Our target is NrdI from Bacilli, a flavoprotein that helps assemble the metal cofactor of class Ib ribonucleotide reductase. The site we are looking at is made mostly of loops, with contributions from helices and a strand.

Here is the target: MIAFASRTGNVRYIISKLGLPNIEISQGLVVNQPFLLFTYTDGLGQTPNIVEQFLLHNSQLCKGVIASGNSNFGQAVFCKPANTISEKYNIPIVRKIELRGFQSDYDAIIEFYNKVIGLVGV

And here is the starting design, a 66-residue minibinder: GLSPRELNRLTFREYFRLRKEHPGLSDEEITQRILAKLGGTPEEREEIRAIMREIVAQVASYEALQ

Folding the sequences together gives this model.
């Protein structure tokens, strides 16, 4: 399963292209199965508050982080939530994606999902 | 036509140029000027709108931190 947050629809667009089981993060959401986290880049590279709150209660089942952003805001900002989350919870960065991404990004996410979530979910 | 990466770079540059040179423009007015300048195909125009939504939202979040 992919748990995601979308600000402008870019993450939601990518989710629609992946065709994988997914849920949009809402306040108070608790998950009971392994998942990949898909976040956007906020402000100056901040992790969105809704994502931070979600991980406080769900990080033990998070098997990887995916982030979307716009590299024109600078490398220190671009997909920084992926780095922050990976460092805080000791989970792998699956992919950093420019805006809506490309097919190669989708293929990489699907490959990681099948190897990590498919095995764990069996 | 222009690649999504080229559209992103040019849209980003034009957004900040227009904000500086024409500070009274709304984000939608800026979007329309960028579409007129860069949007050749329906696909390019849709990409520009997606880029603009992201830029505007991230800038608003950044400015709220000031």
């Amino acid at each position: 399963m992919i748990a995601f947050a979308s600000r402008t629809g870019n993450v939601r667009y990518i989710i629609s292209k992946l065709g994988l089981p997914n849920i949009e993060i809402s306040q108070g959401l608790v998950v009971n199965q392994p998942f990949l986290l898909f976040t956007y880049t906020d402000g100056l590279g901040q992790t969105p508050n809704i994502v931070e709150q979600f991980l406080l209660h769900n990080s033990q089942l998070c098997k990887g982080v995916i982030a979307s952003g716009n590299s024109n805001f600078g490398q220190a900002v671009f997909c920084k939530p992926a780095n922050t989350i990976s460092e805080k919870y000791n989970i792998p960065i699956v992919r950093k994606i420019e805006l809506r991404g490309f097919q190669s990004d989708y293929d990489a996410i699907i490959e990681f999902y099948n190897k990590v979530i498919g095995l764990v979910g069996v | 036509g222009l690649s999504p990466r080229e559209l992103n770079r040019l849209t980003f540059r034009e957004y900040f140029r227009l904000r500086k040179e024409h500070p009274g423009l709304s984000d939608e007015e800026i979007t329309q000027r960028i579409l007129a300048k860069l949007g050749g195909t329906p696909e390019e125009r849709e990409e520009i709108r997606a880029i603009m939504r992201e830029i505007v939202a991230q800038v608003a979040s950044y400015e709220a931190l000031q």

Nothing here is measured in a lab: the structures are predicted, and each effect is judged from the computed interface.

The binder starts out using two helices. From helix 1, N8 and F12 meet the target around N70, N72 and F73. Helix 3 runs from the target's L99 and R100, past R7, to the loop carrying D42, G43 and L44. We compare each candidate with the baseline, meaning the best design so far, and carry a mutation forward only if it improves the prediction.

We begin with E46K. Should the binder carry it, its affinity is predicted to hold steady. E46, on helix 3, only grazes the target's R100, and the lysine finds no lasting partner. There seems to be little at stake in this charge, and the baseline stands.

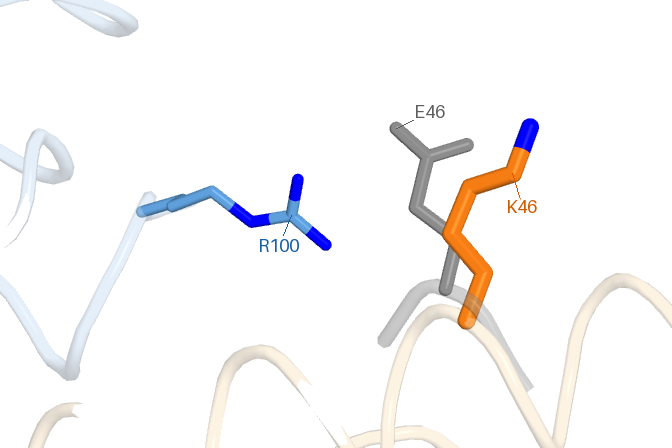
E46K beside the target's R100, with the old side chain in gray, the new one in orange and target residues in blue. These views use one predicted model apiece and draw its polar contacts as dashes; some don't hold up in repeat predictions, and the text doesn't count them.

If you make E54I, predicted binding goes down sharply. E54, on helix 3, forms a salt bridge with the target's R7 and rests against L99. With isoleucine, the binder can no longer be placed reliably. A branched, greasy side chain probably suits these partly polar surroundings poorly.

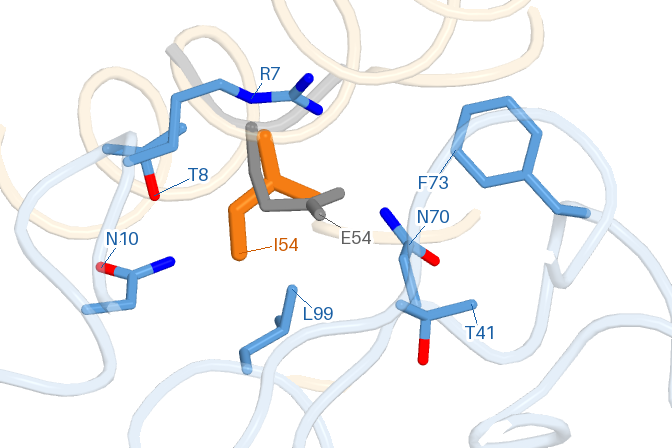
E54I among target residues including R7, N70 and L99.

For T31E, the computed verdict on binding is no real change. This position is on helix 2, where neither threonine nor glutamate keeps in touch with the target.

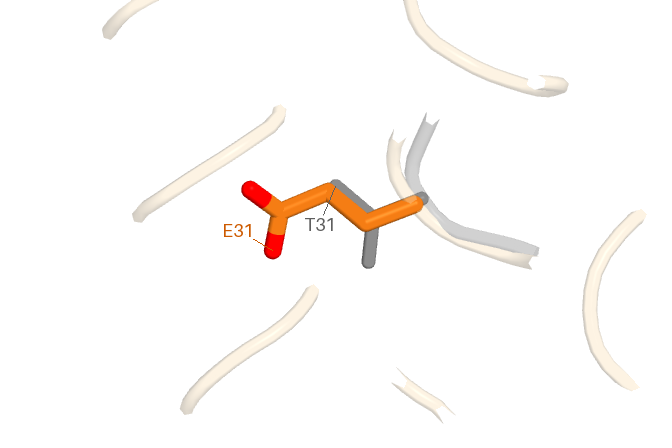
T31E, with no target residue near enough to draw.

Should the binder carry N8L, its affinity is expected to fall steeply. N8, on helix 1, hydrogen-bonds to the target's N70 and E98 and lies against L99. Leucine is similar in size, but its side chain cannot make those bonds, which may be why no dependable complex emerges.

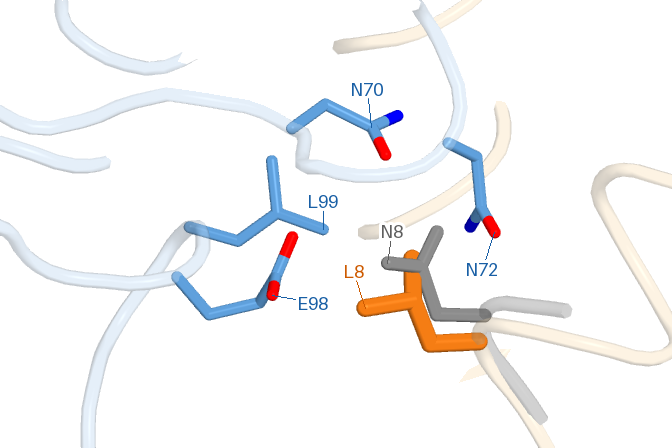
N8L with the target's N70, N72, E98 and L99.

If you make R9T, one residue along, modelled binding stays put. Arginine and threonine both merely brush the target's N72, so this position appears to sit at the fringe.

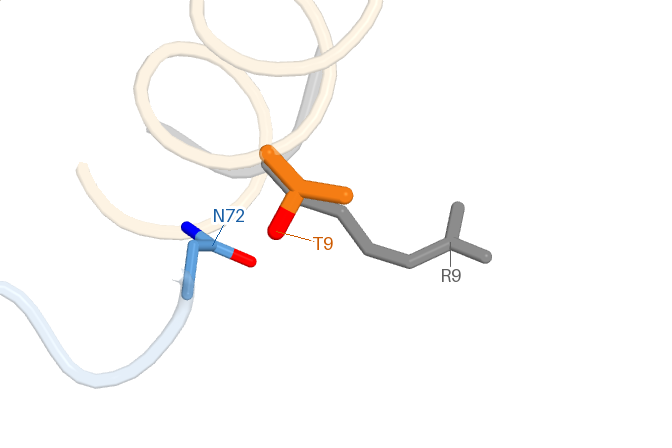
R9T next to the target's N72.

For Q58Y, the verdict is weaker predicted binding. Q58, on helix 3, hydrogen-bonds to the backbone of the target's G43 and nestles against G43 and F73. With tyrosine, the binder's placement becomes uncertain. Presumably a rigid ring cannot reproduce the amide's fit to that backbone.

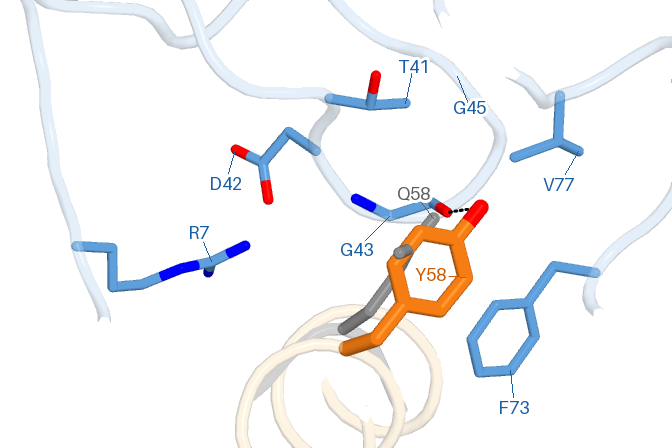
Q58Y among target residues including D42, G43 and F73.

Should the binder carry A57K, its computed affinity falls. The small methyl group of A57, on helix 3, sits against the target's R7, and the lysine version has no convincing docked arrangement. Extra length could be the trouble, as could a positive charge beside an arginine.

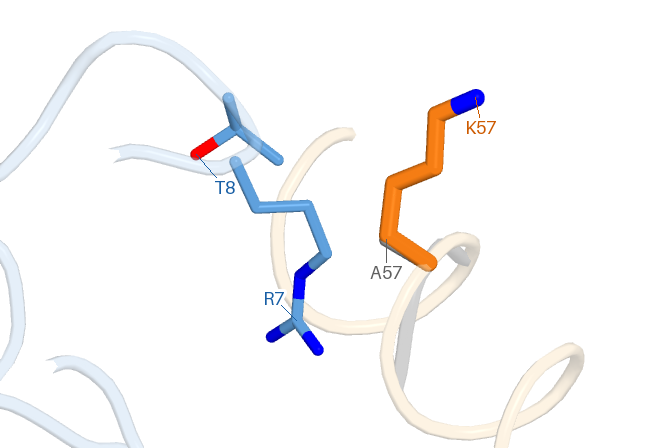
A57K facing the target's R7 and T8.

If you make F12L, predicted binding goes down a long way. F12, on helix 1, lays its ring against the target's N72 and F73. Leucine is also hydrophobic, yet it leaves the complex poorly defined, suggesting that this patch needs a broad, flat surface.

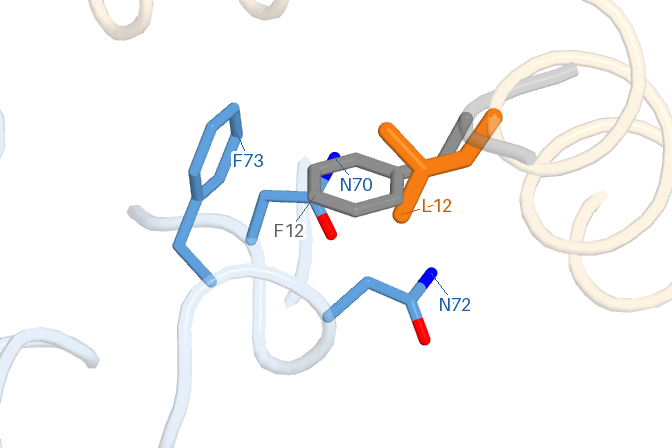
F12L with the target's N70, N72 and F73.

For E54Q, the computed verdict is greatly improved binding. Position 54 gives up its salt bridge to the target's R7 but keeps its contact with L99, and the glutamine now touches and hydrogen-bonds to N70. Elsewhere, the binder's E47 gains a salt bridge to the target's R100. Unlike glutamate or isoleucine, glutamine has a side chain that can donate hydrogen bonds as well as accept them, and that may be what suits this spot. E54Q joins the baseline.

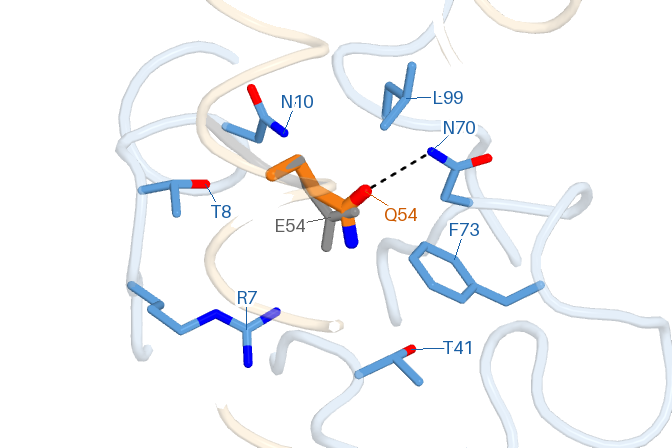
E54Q surrounded by target residues including R7, N70 and L99.

Should this new baseline carry V56I, its affinity is expected to stay level. Although position 56 is on helix 3, neither side chain engages the target consistently, so we keep the valine.

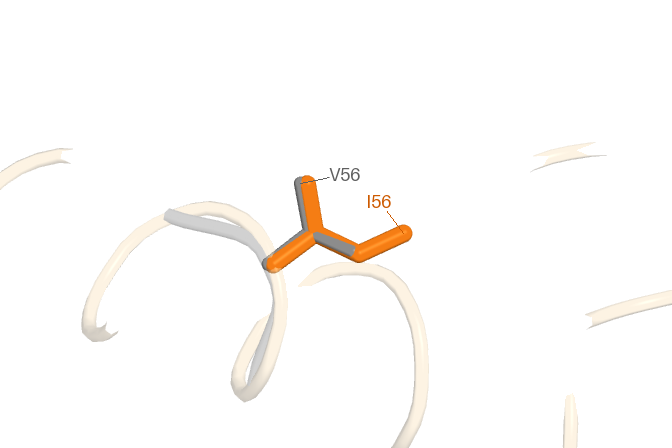
V56I, with no target residue within drawing distance.

If you make A57G, modelled binding goes down. Alanine's contact with the target's R7 gives way to glancing touches on R7, T8 and D42. Glycine removes the methyl group and also tends to loosen a helix, and either could matter. Taken with the lysine result, this suggests alanine is about the size that fits.

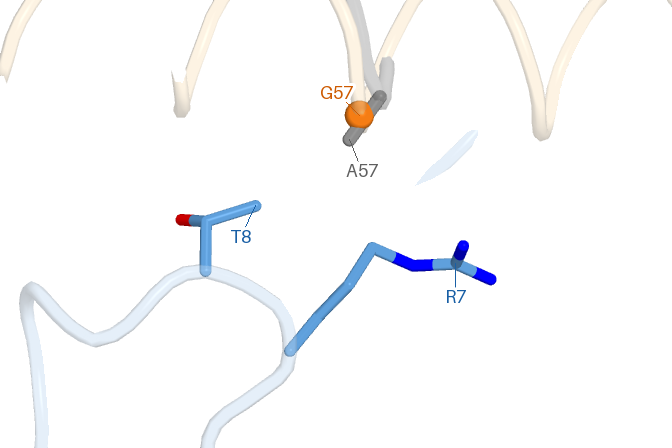
A57G opposite the target's R7 and T8.

For Y62K, the verdict is stronger predicted binding. Near the end of helix 3, lysine lies against the target's G43 and L44, as tyrosine did, so its hydrocarbon stem seems able to stand in for the ring. Meanwhile the binder's I55 picks up a contact with the target's F73. The helix may settle a little differently, though the contacts at position 62 do not explain the gain. Y62K is carried forward alongside E54Q.

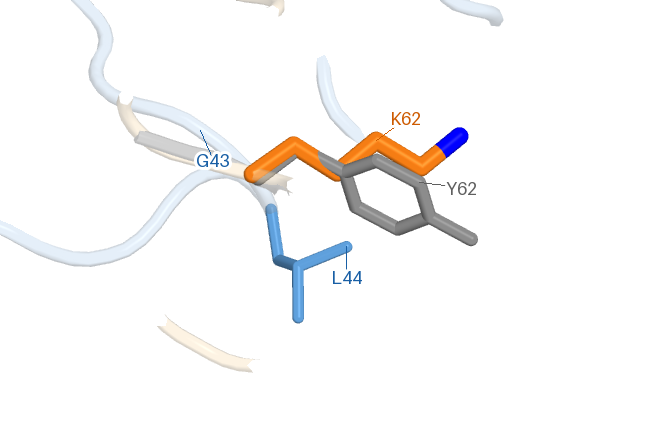
Y62K with the target's G43 and L44.

Should the binder carry F12M, its predicted affinity drops heavily. Methionine still reaches the target's N72 and F73, as phenylalanine did, but the binder's I55 loses its contact with F73. That loss need not be the cause. Since leucine also fares badly, the simpler inference is that the aromatic ring itself matters.

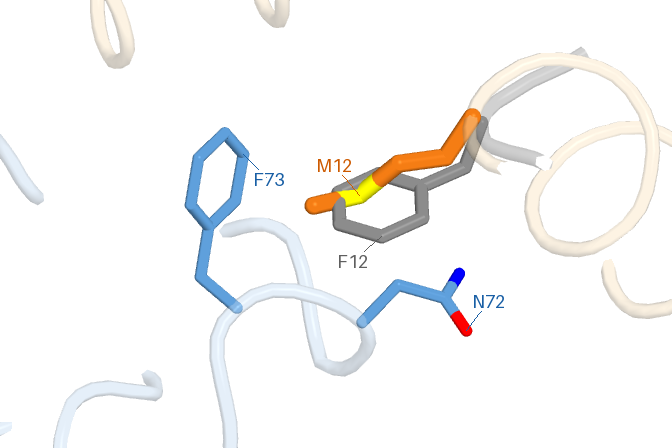
F12M beside the target's N72 and F73.

If you make A50E, computed binding goes far down. A50, on helix 3, leans on the target's R100, so you might expect glutamate to form a salt bridge. Instead, the binder finds no trustworthy position on the target. The contacts leave the reason open; perhaps the carboxylate would be partly buried without reaching a partner.

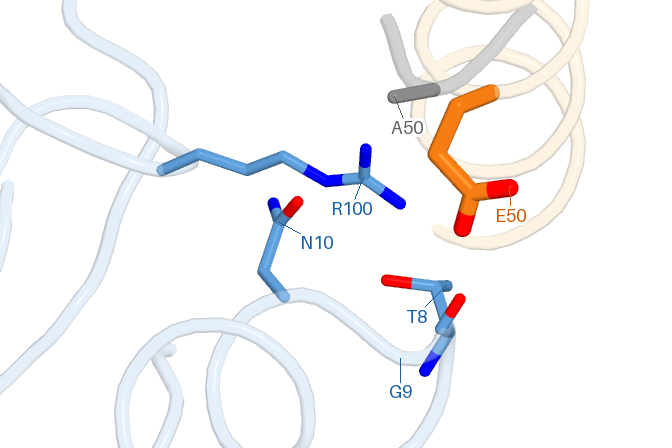
A50E with the target's T8, G9, N10 and R100.

For S61F, the modelled verdict is much weaker binding. S61, on helix 3, hydrogen-bonds to the target's D42 and to the backbone of G43. Phenylalanine presses against D42, G43 and Q46 but makes neither bond. On this polar loop, nonpolar contact appears to be a poor exchange.

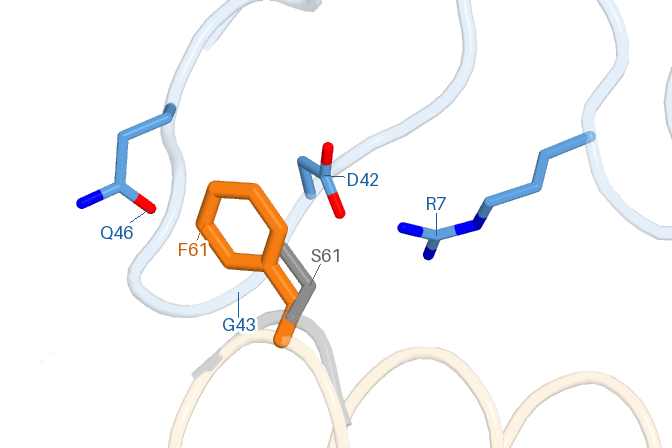
S61F near the target's R7, D42, G43 and Q46.

Should the binder carry E46R, its affinity is predicted to remain about the same. In the current baseline, E46 forms a salt bridge with the target's R100, while arginine holds no stable contact. That bridge seems dispensable, as exposed ones often are, and the baseline is unchanged.

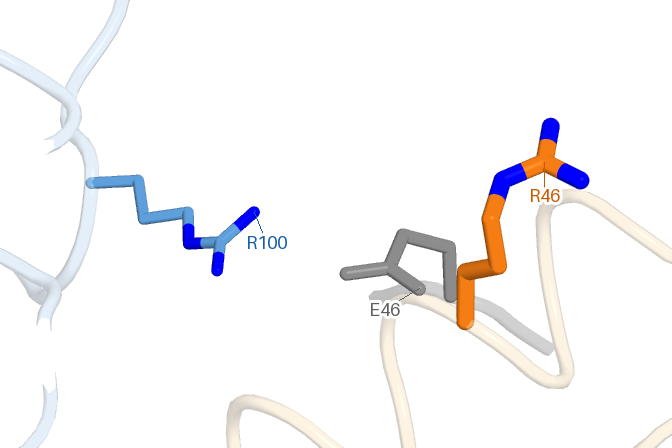
E46R alongside the target's R100.

If you make S61R, expected binding plunges. We remove the hydroxyl that bonds to the target's D42 and G43, and the binding mode becomes unclear. Arginine could in principle pair with D42, but two bulky replacements have now done badly, which points to a need for something small and polar.

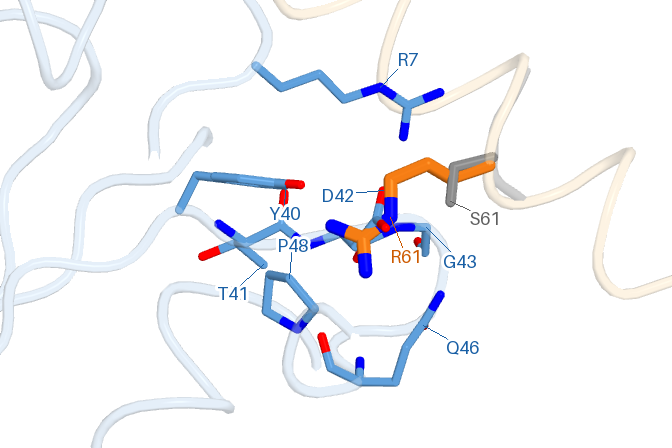
S61R laid onto the earlier design's pose, with target residues including R7, D42, G43 and Q46.

For A50W, the computed verdict is improved binding. Where alanine touched only the target's R100, tryptophan keeps that contact and spreads across G9, N10 and Y13. The wider coverage plausibly outweighs an accompanying loss, the contact between the binder's I55 and the target's F73. It also suggests that glutamate's problem here is its chemistry more than its size. A50W is kept.

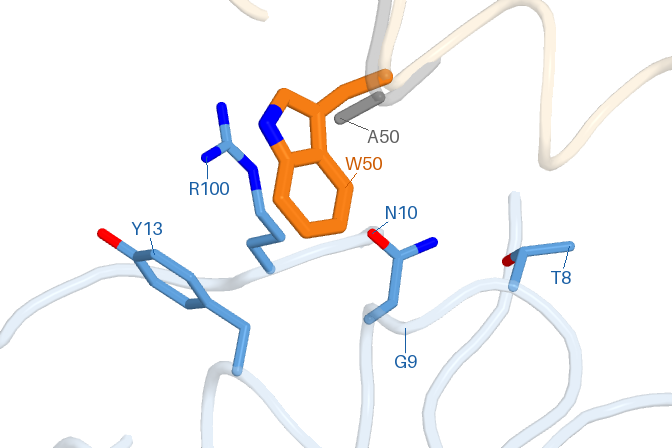
A50W with the target's T8, G9, N10, Y13 and R100.

That makes A50W/E54Q/Y62K the best design overall, with a confidently modelled interface and far better predicted binding than the start.

Here is its sequence: GLSPRELNRLTFREYFRLRKEHPGLSDEEITQRILAKLGGTPEEREEIRWIMRQIVAQVASKEALQ

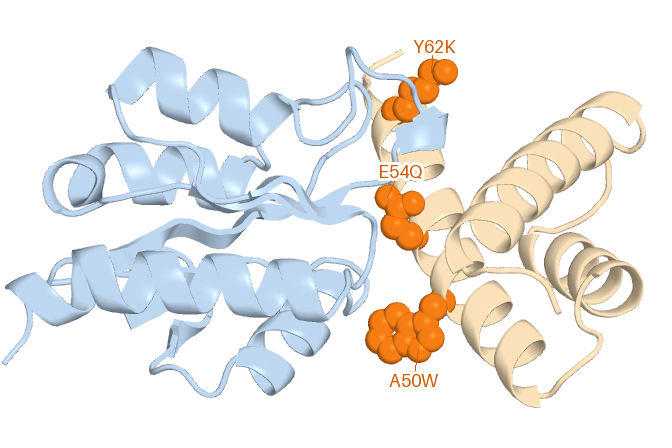
The whole final complex, with the target in pale blue, the binder in pale orange and the A50W/E54Q/Y62K side chains as orange spheres.

So what does this target want from a binder? The predictions favor neutral, polar side chains making specific hydrogen bonds. Asparagine at binder position 8 serves the target's N70, N72 and E98, glutamine at 54 serves N70, and glutamine at 58 and serine at 61 hold the loop around D42 and G43. They also favor two aromatic rings: phenylalanine at 12 against the target's N72 and F73, and tryptophan at 50 across G9, N10, Y13 and R100. Position 57 does best as alanine, and 62 prefers lysine to tyrosine.

The mutations tried at binder positions 9, 31, 46 and 56 make little computed difference. What the predictions advise against is trading the amides at 8, 54 and 58 for hydrophobic or aromatic groups, placing a negative charge at 50 or 54, giving up the ring at 12, putting glycine or lysine at 57, and crowding the target's loop with a large side chain at 61.